Designing a minibinder for a Halogeometricum cupin

The chemical problem at this site is how to get a grip on a surface made mostly of loops and crowded with aspartate and glutamate. A binder has to make up for the water it strips from those charges, using the exposed backbone and the few nonpolar side chains between them.

The target is a cupin from Halogeometricum, possibly one domain of the full protein: MSHTKANYRDGDEKADGMYFLREELAAEKLGLTVVEADPDWTGMEHDHADEDHEEVYYLVEGAATLHVDDESVDLEPGDAVRVSPDASRKLENGSEESRLVVAGAP

The starting binder has 92 residues: SIKHFDFGAGLKDATPETFRERFKQGTAYLMERKGLSAEEAKKKAASDIFYGYMMAQNGKATDEESRAALKAMGASEEQIEKLIREARIDFR

A model of the two together, with the target as the first chain:
Amino acid sequence: MSHTKANYRDGDEKADGMYFLREELAAEKLGLTVVEADPDWTGMEHDHADEDHEEVYYLVEGAATLHVDDESVDLEPGDAVRVSPDASRKLENGSEESRLVVAGAP
Amino acid sequence: SIKHFDFGAGLKDATPETFRERFKQGTAYLMERKGLSAEEAKKKAASDIFYGYMMAQNGKATDEESRAALKAMGASEEQIEKLIREARIDFR
Repeated sequence: MSHTKANYRDGDEKADGMYFLREELAAEKLGLTVVEADPDWTGMEHDHADEDHEEVYYLVEGAATLHVDDESVDLEPGDAVRVSPDASRKLENGSEESRLVVAGAP
Repeated sequence: SIKHFDFGAGLKDATPETFRERFKQGTAYLMERKGLSAEEAKKKAASDIFYGYMMAQNGKATDEESRAALKAMGASEEQIEKLIREARIDFR
């Protein structure tokens, strides 16, 4: 098959607002995750040094803050942030609903 | 009141007792804040806590570790096999 289509809304929601798309897309070289963050939603602080893959956080709607190491990056719709594999990151939502897409590779 | 339950919290160095306690808390959260029945909440709590665990482990939990976590939360063999298969793809 030359392509696979999926809608994240048809998948199972995991860990309060996360929708993983790698399986539904049969993706081999990248991951794609949709985050529907409720007010006050916060993710775990983590890194990907062991995997040695980069991530990009893209804000579709709402407003959120991405904490990277000792810095904070405020996001508006349309903002994208690349995070290196060894940087610690934590996503924090504000007082309104937000939707983000997180892509990671390899 | 709790508006968000972090299903992965405290799971990086988790023991079976850690999983049992988080399962109890997550089940209660889902029943109280999401309106699920007890049966639905238990099944979803195991799934959500397991995914939180995989995130806390940066996707590196072995099948043996994953099975132990899910067994500690009372997941059926069918649910365990489904979730391990899904997580291997999602965290690859």

All structures and binding outcomes here are computer predictions, with nothing measured. Every change is made in the binder, and each mutant is built on and compared with the reference, meaning the best design so far.

Basically, Y51L+R92Y pushes predicted binding downward. In the starting design, Y51 on helix 2 rests against target K14 and F20, while the terminal R92 lies along target R22 and hydrogen bonds to the backbone of A27. The mutant has no reliable pose, so I can't say which change does the harm.

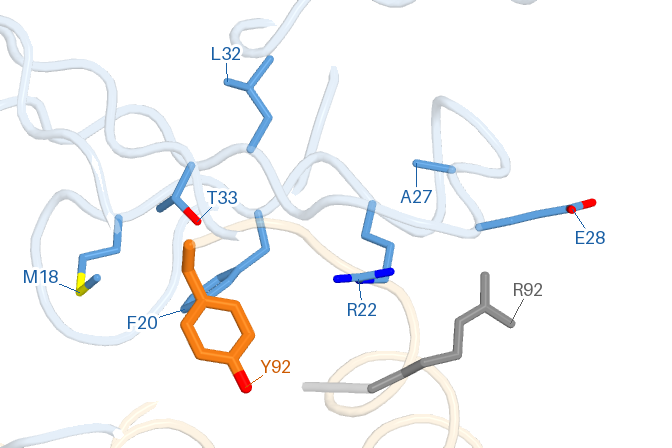
R92Y laid onto the earlier pose near target F20, R22 and A27, with the old side chain gray, the new one orange and target residues blue. Here and below, any dashes link polar atoms that lie close in one sampled model; only those that persist from model to model count as bonds in the text.

Introducing F7R lowers the binder's predicted affinity. F7, in the N-terminal loop, covers target A15 and D16. Arginine might seem a natural partner for that aspartate, but the model cannot place this mutant confidently. Presumably the ring supplies packing that a flexible, charged side chain cannot.

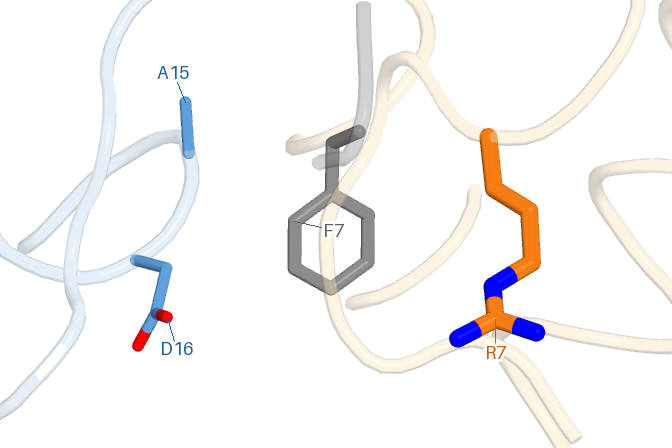
F7R laid onto the earlier pose beside target A15 and D16.

The binder bearing K34R is predicted to stick about as well as the reference. From helix 1, either residue forms salt bridges with target D16 and D38, which suggests that the positive charge matters more than the group carrying it. Lysine stays.

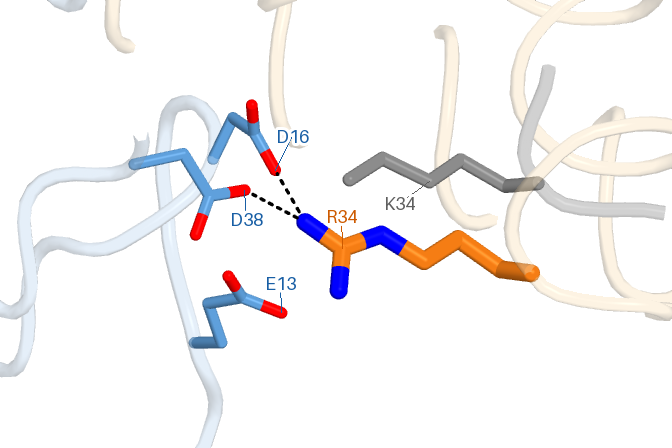
K34R with target E13, D16 and D38.

Introduced into the binder, Y29K+R92M gives a badly compromised predicted affinity. Y29 on helix 1 only grazes target D16, though it could be supporting the binder's own fold. Methionine at 92 lacks arginine's polar tip. With no trustworthy pose, the contacts can't explain the size of the drop.

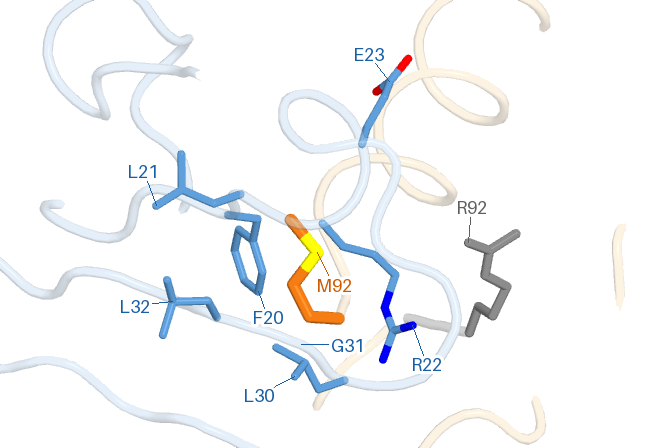
R92M laid onto the earlier pose near target F20, R22 and E23.

Basically, D6N pushes predicted binding upward. The loop aspartate just brushes target M44, whereas asparagine hydrogen bonds to the backbone of target T42, and the binder's nearby H4 gains packing against target D40. The amide keeps the shape, adds a donor and removes a negative charge facing an acidic surface, which plausibly explains the gain. This becomes the reference.

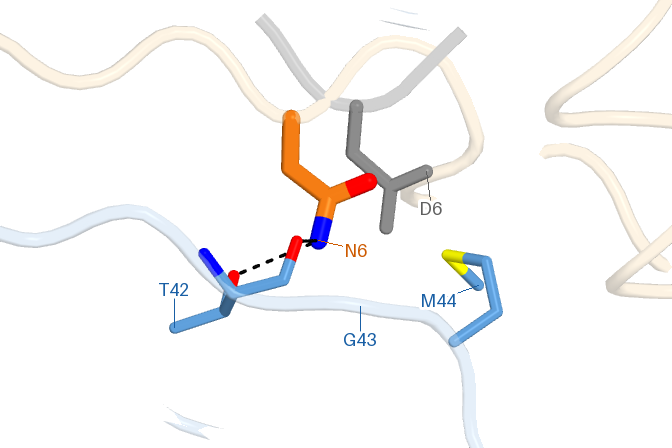
D6N with target T42, G43 and M44.

Introducing N6M+K34E+K82Q sharply lowers predicted affinity. Methionine cannot make the N6 side-chain bond to target T42, glutamate at 34 would face target D16 and D38 with the same charge, and glutamine cannot keep the salt bridge from K82, on helix 4, to target D12. No dependable pose emerges, and any of these could contribute.

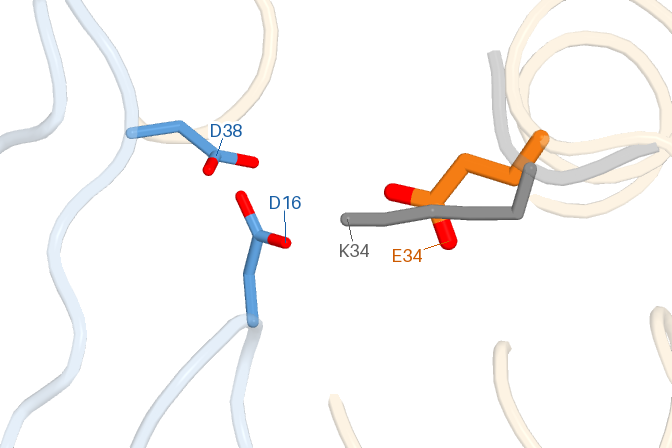
K34E laid onto the earlier pose beside target D16 and D38.

The binder bearing D48F+G74N+E86Q is predicted to stick far better than the reference. On helix 2, D48 touches target A15 and bonds to its backbone, while phenylalanine spreads along the target loop from E13 to D16. On helix 4, Q86 gives up a salt bridge to target K14 but packs against it and no longer repels target D12. The binder's D90 now pairs with K14, and its S47 bonds to the K14 backbone. Loop position 74 has no lasting contact either way. Broader packing and less negative charge probably help, though no change is tested alone. All three carry forward.

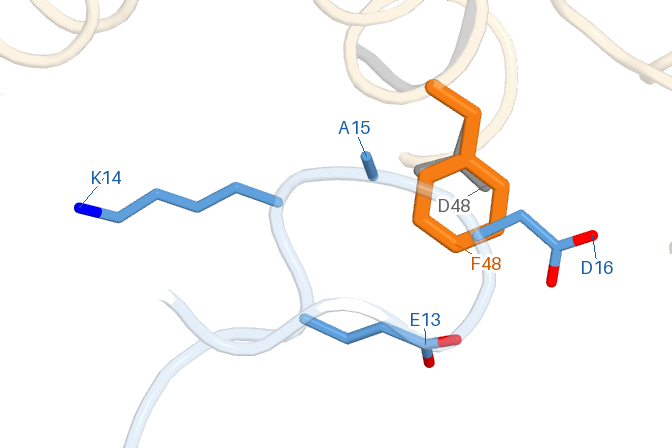
D48F against target E13, K14, A15 and D16.

Introduced into the binder, A56E+R85E+I89N gives a reduced predicted affinity. E56 on helix 2 gains packing with target M44. On helix 4, though, reversing the charge at 85 removes a salt bridge to target E23, and N89 hydrogen bonds to E23 but loses the isoleucine's contact with target R22. The new contacts apparently don't pay for the lost ones and the added acids.

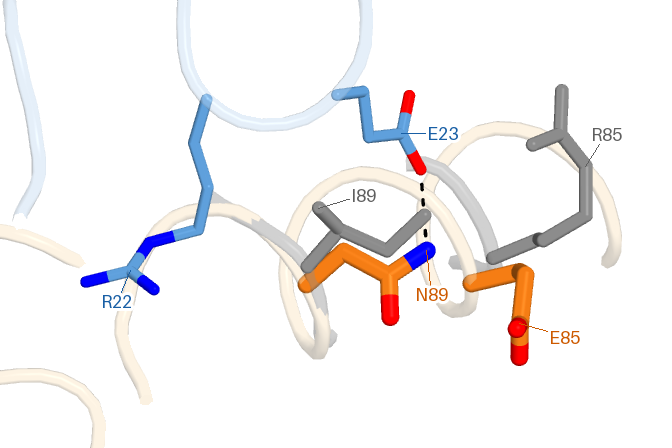
I89N and R85E beside target R22 and E23.

Basically, N6Y+N58R leaves predicted binding about where it was. Tyrosine trades hydrogen bonds with target T42 for packing on it and a bond to the backbone of target D40. In the loop after helix 2, R58 replaces a bond to the backbone of target D47 with a salt bridge to its side chain. These look like even trades, although opposing effects could be cancelling. Neither is kept.

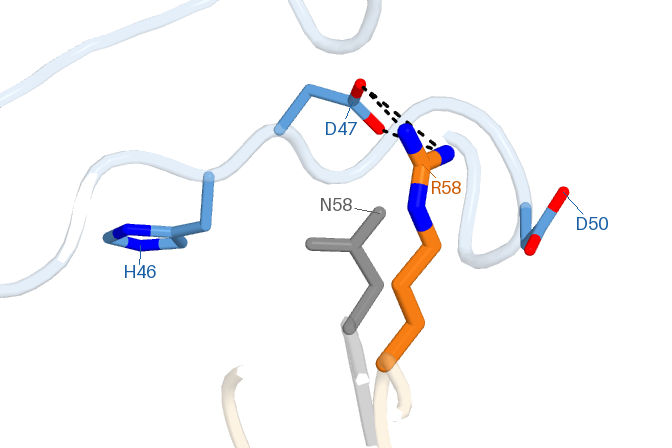
N58R with target H46, D47 and D50.

Introducing Y51H+K82N+I89V lowers predicted affinity a great deal. Histidine still touches target K14 and A15 but no longer reaches F20. N82 loses the salt bridge to target D12, and valine leaves target R22 and scarcely meets E23. Each side chain is shorter, so the likely cost is reach lost in several places at once.

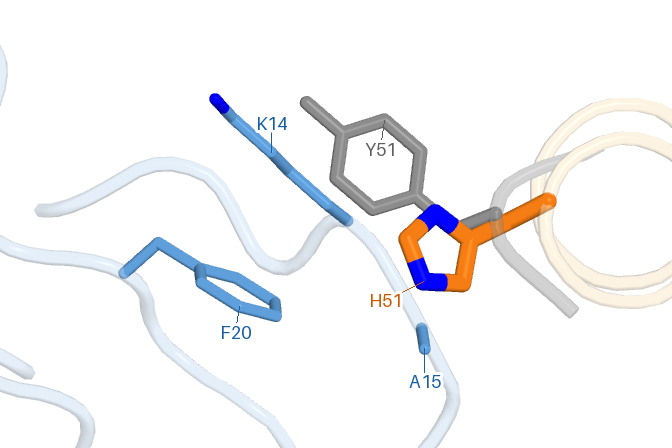
Y51H with target K14, A15 and F20.

The binder bearing G52F is predicted to stick about as well as the reference. Glycine on helix 2 hardly touches target M44, while phenylalanine packs against A15, D16 and M44. The binder's N58 also gains contacts with target H46 and D47, and its N6 loses a backbone bond to T42. The extra contact brings no clear benefit, so the reference stands.

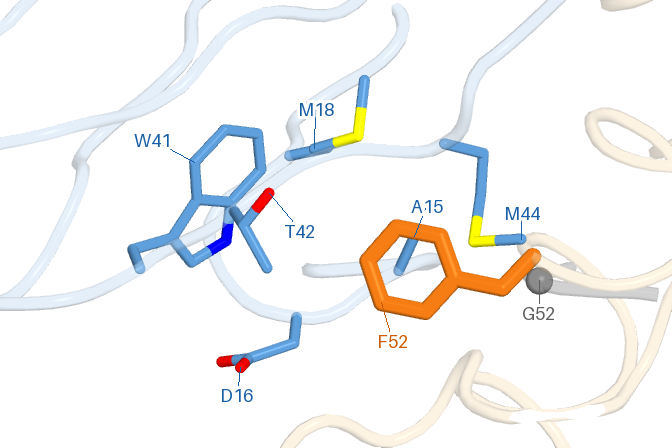
G52F among target A15, D16, W41 and M44.

Introduced into the binder, F48H+G52F gives an improved predicted affinity. Histidine keeps much of the ring packing at 48 and adds hydrogen bonds to the backbone of target E13, K14 and D16. F52 now reaches target W41 as well as A15, D16 and M44. Since G52F alone is neutral, the histidine seems to make the difference, at least alongside F52. A polar ring suits exposed backbone because it can satisfy the groups it covers. This pair becomes the reference.

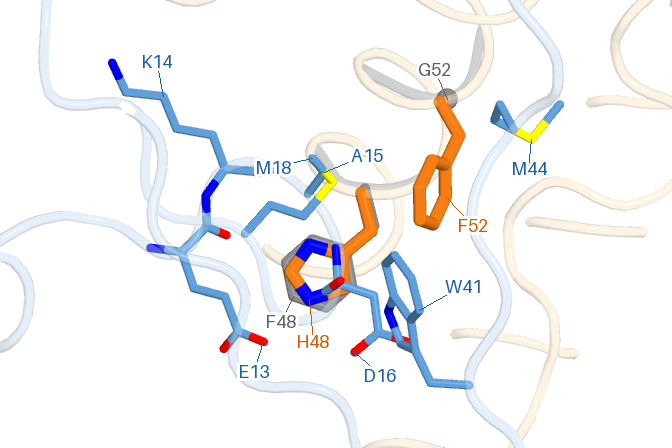
F48H and G52F with the target's E13 to D16 loop, W41 and M44.

Basically, Q86E+D90N pushes predicted binding downward. Q86 is only lightly engaged, and D90 pairs with target K14 while packing on F20. In the mutant, N90 keeps the packing and E86 takes over the salt bridge, but sits close to target E23. I infer that 90 is the better place for the acid, since it reaches the lysine with less repulsion.

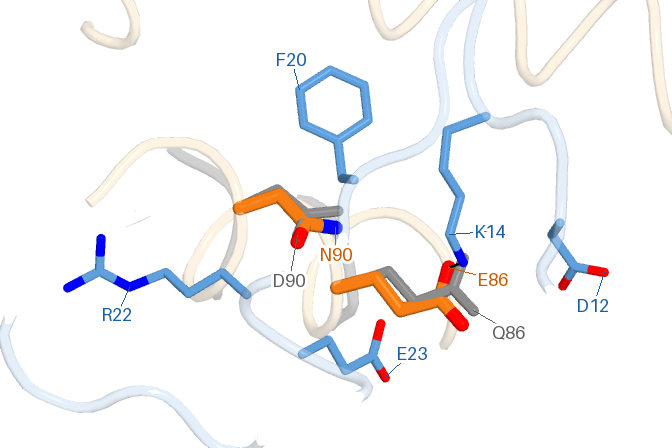
D90N and Q86E near target K14, F20 and E23.

Introducing F7L greatly lowers predicted affinity. Phenylalanine packs on target D16, whereas leucine makes no persistent contact. The binder's H4 also loses its bond to D16, and its H48 loses one to the target K14 backbone. Taken with F7R, this suggests that the aromatic ring helps organize the surrounding interface and that hydrophobicity alone is not enough.

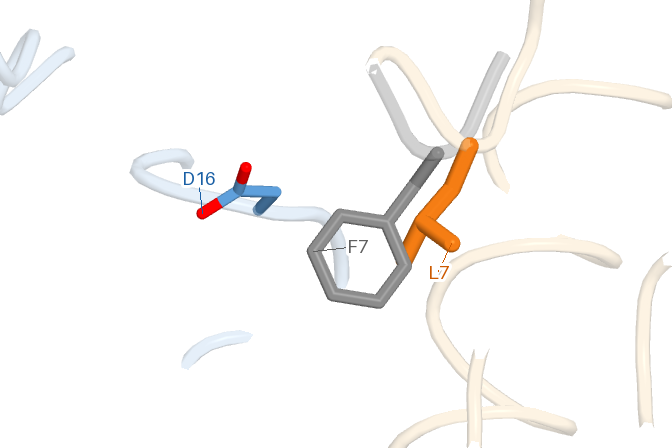
F7L beside target D16.

The binder bearing N6T+R85Y+R92Y is predicted to stick less well than the reference. Position 6 only skims target T42 with either residue. Y85 loses the salt bridge to target E23, and Y92 gives up packing on target R22 and a bond to the E28 backbone. Removing two arginines opposite an acidic target probably outweighs any relief of the repulsion between R92 and target R22.

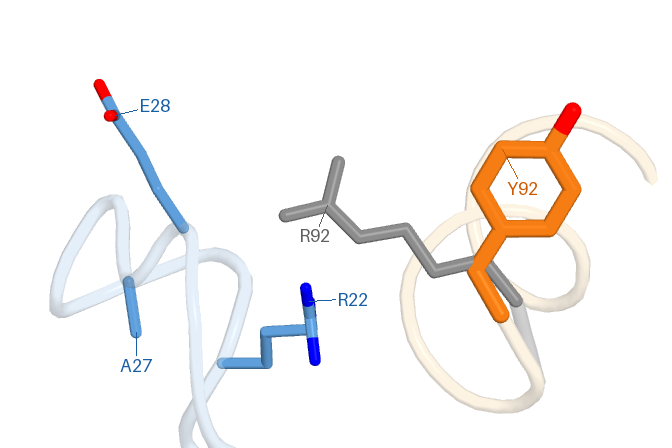
R92Y near target R22, A27 and E28.

Introduced into the binder, F52L+N58P+D90E gives a much weaker predicted affinity. Leucine keeps target A15 and M44 but loses D16 and W41. Proline, which has no hydrogen bond donor, leaves target H46 and D47 for E51. The longer E90 bonds to target R22 and drops the K14 salt bridge. The binder's H48 also loses backbone bonds, so the damage can't be pinned on one change.

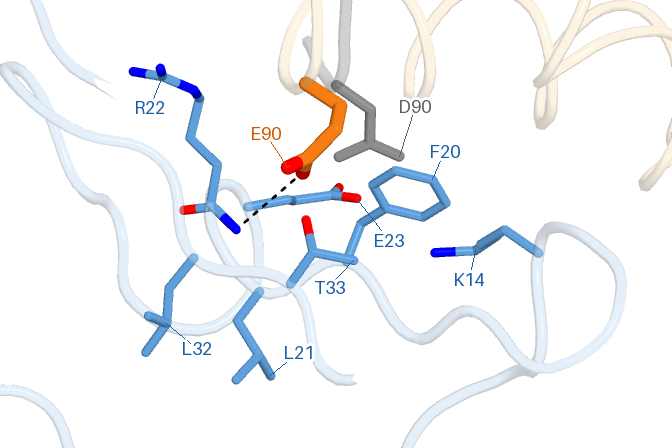
D90E with target K14, F20 and R22.

Basically, G8Y+F52K pushes predicted binding far downward. Loop residue G8 grazes target M44, and tyrosine finds no stable partner. Lysine at 52 makes only glancing contacts where phenylalanine packed, with no salt bridge to target D16, and the neighboring H48 loses backbone bonds. A charge probably fits this largely nonpolar patch poorly, though replacing the glycine could also distort the binder's loop.

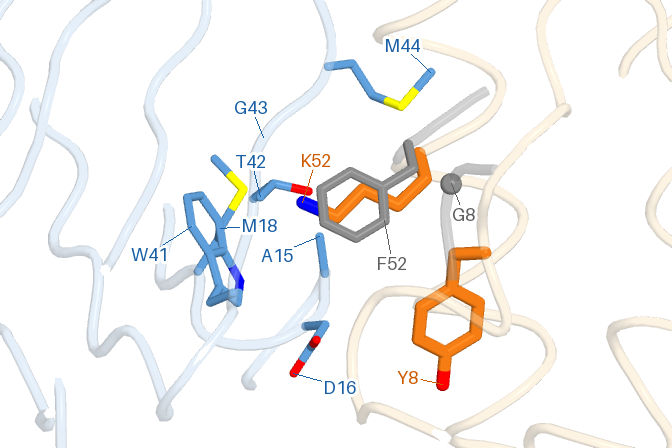
F52K and G8Y near target A15, D16, W41 and M44.

Introducing S47L+M55Y lowers predicted affinity. Both sit on helix 2. Leucine swaps the serine's bond to the target K14 backbone for packing, while tyrosine keeps methionine's contacts with target M18, F20 and M44 and adds H46. The binder's K82 also loses target D12. The lost polar contacts may be the cost, or the ring may be too bulky.

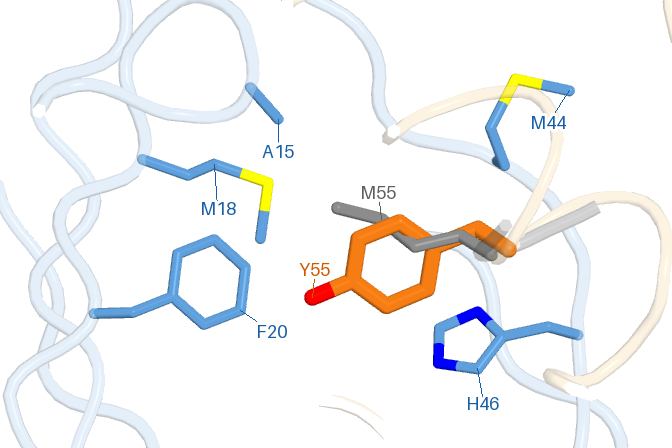
M55Y among target M18, F20, M44 and H46.

The binder bearing F52V+K82N+R92I is predicted to stick far worse than the reference. Valine hardly reaches target A15 and M44, and N82 cannot bridge to target D12. The whole pose shifts, putting I92 against target F20, T33 and V102 and breaking the salt bridge from binder K34 to target D38. The new packing apparently cannot replace the old anchors.

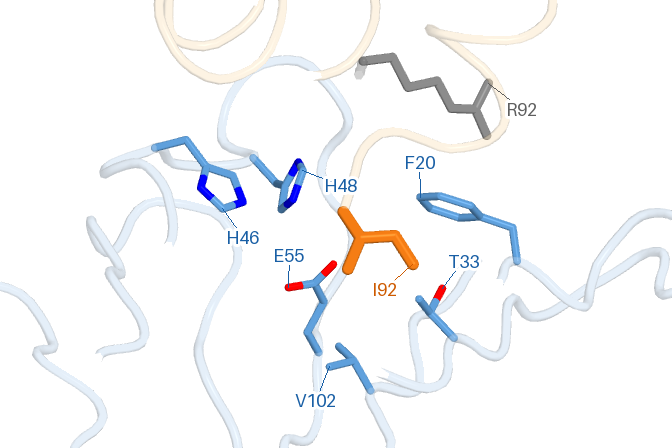
R92I with target F20, T33 and V102, showing the old binder laid onto the new pose.

The best design overall is the F48H+G52F mutant, which is predicted to bind far better than the start and has a confidently modelled interface. Relative to the start it carries D6N+D48H+G52F+G74N+E86Q: SIKHFNFGAGLKDATPETFRERFKQGTAYLMERKGLSAEEAKKKAASHIFYFYMMAQNGKATDEESRAALKAMNASEEQIEKLIRQARIDFR

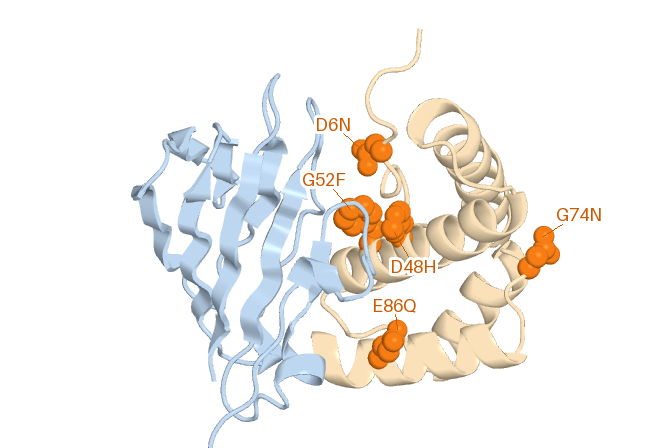
The final complex, with the target pale blue, the binder pale orange and the side chains that differ from the start as orange spheres.

The predictions favor a binder that grips the target's E13 to D16 loop with rings and hydrogen bonds. The clearest preferences are phenylalanine at binder position 7 and, alongside F52, histidine at 48, with H4 and S47 adding bonds to the same loop. Y51, F52 and M55 cover the nonpolar patch of target A15, M18, F20, W41 and M44, and I89 packs against target R22 and E23, although most evidence for these comes from combined changes.

Around that core, the predictions favor positive residues at 34, 82 and 85, facing target D38, D12 and E23, and an aspartate at 90 for target K14. They also favor neutral residues at 6 and 86, a hydrogen bond donor at 58 for target D47, and keeping R92. The things to avoid are extra acids near the target's carboxylates, shorter side chains at the packing positions, and a charge in place of the rings at 7 or 52.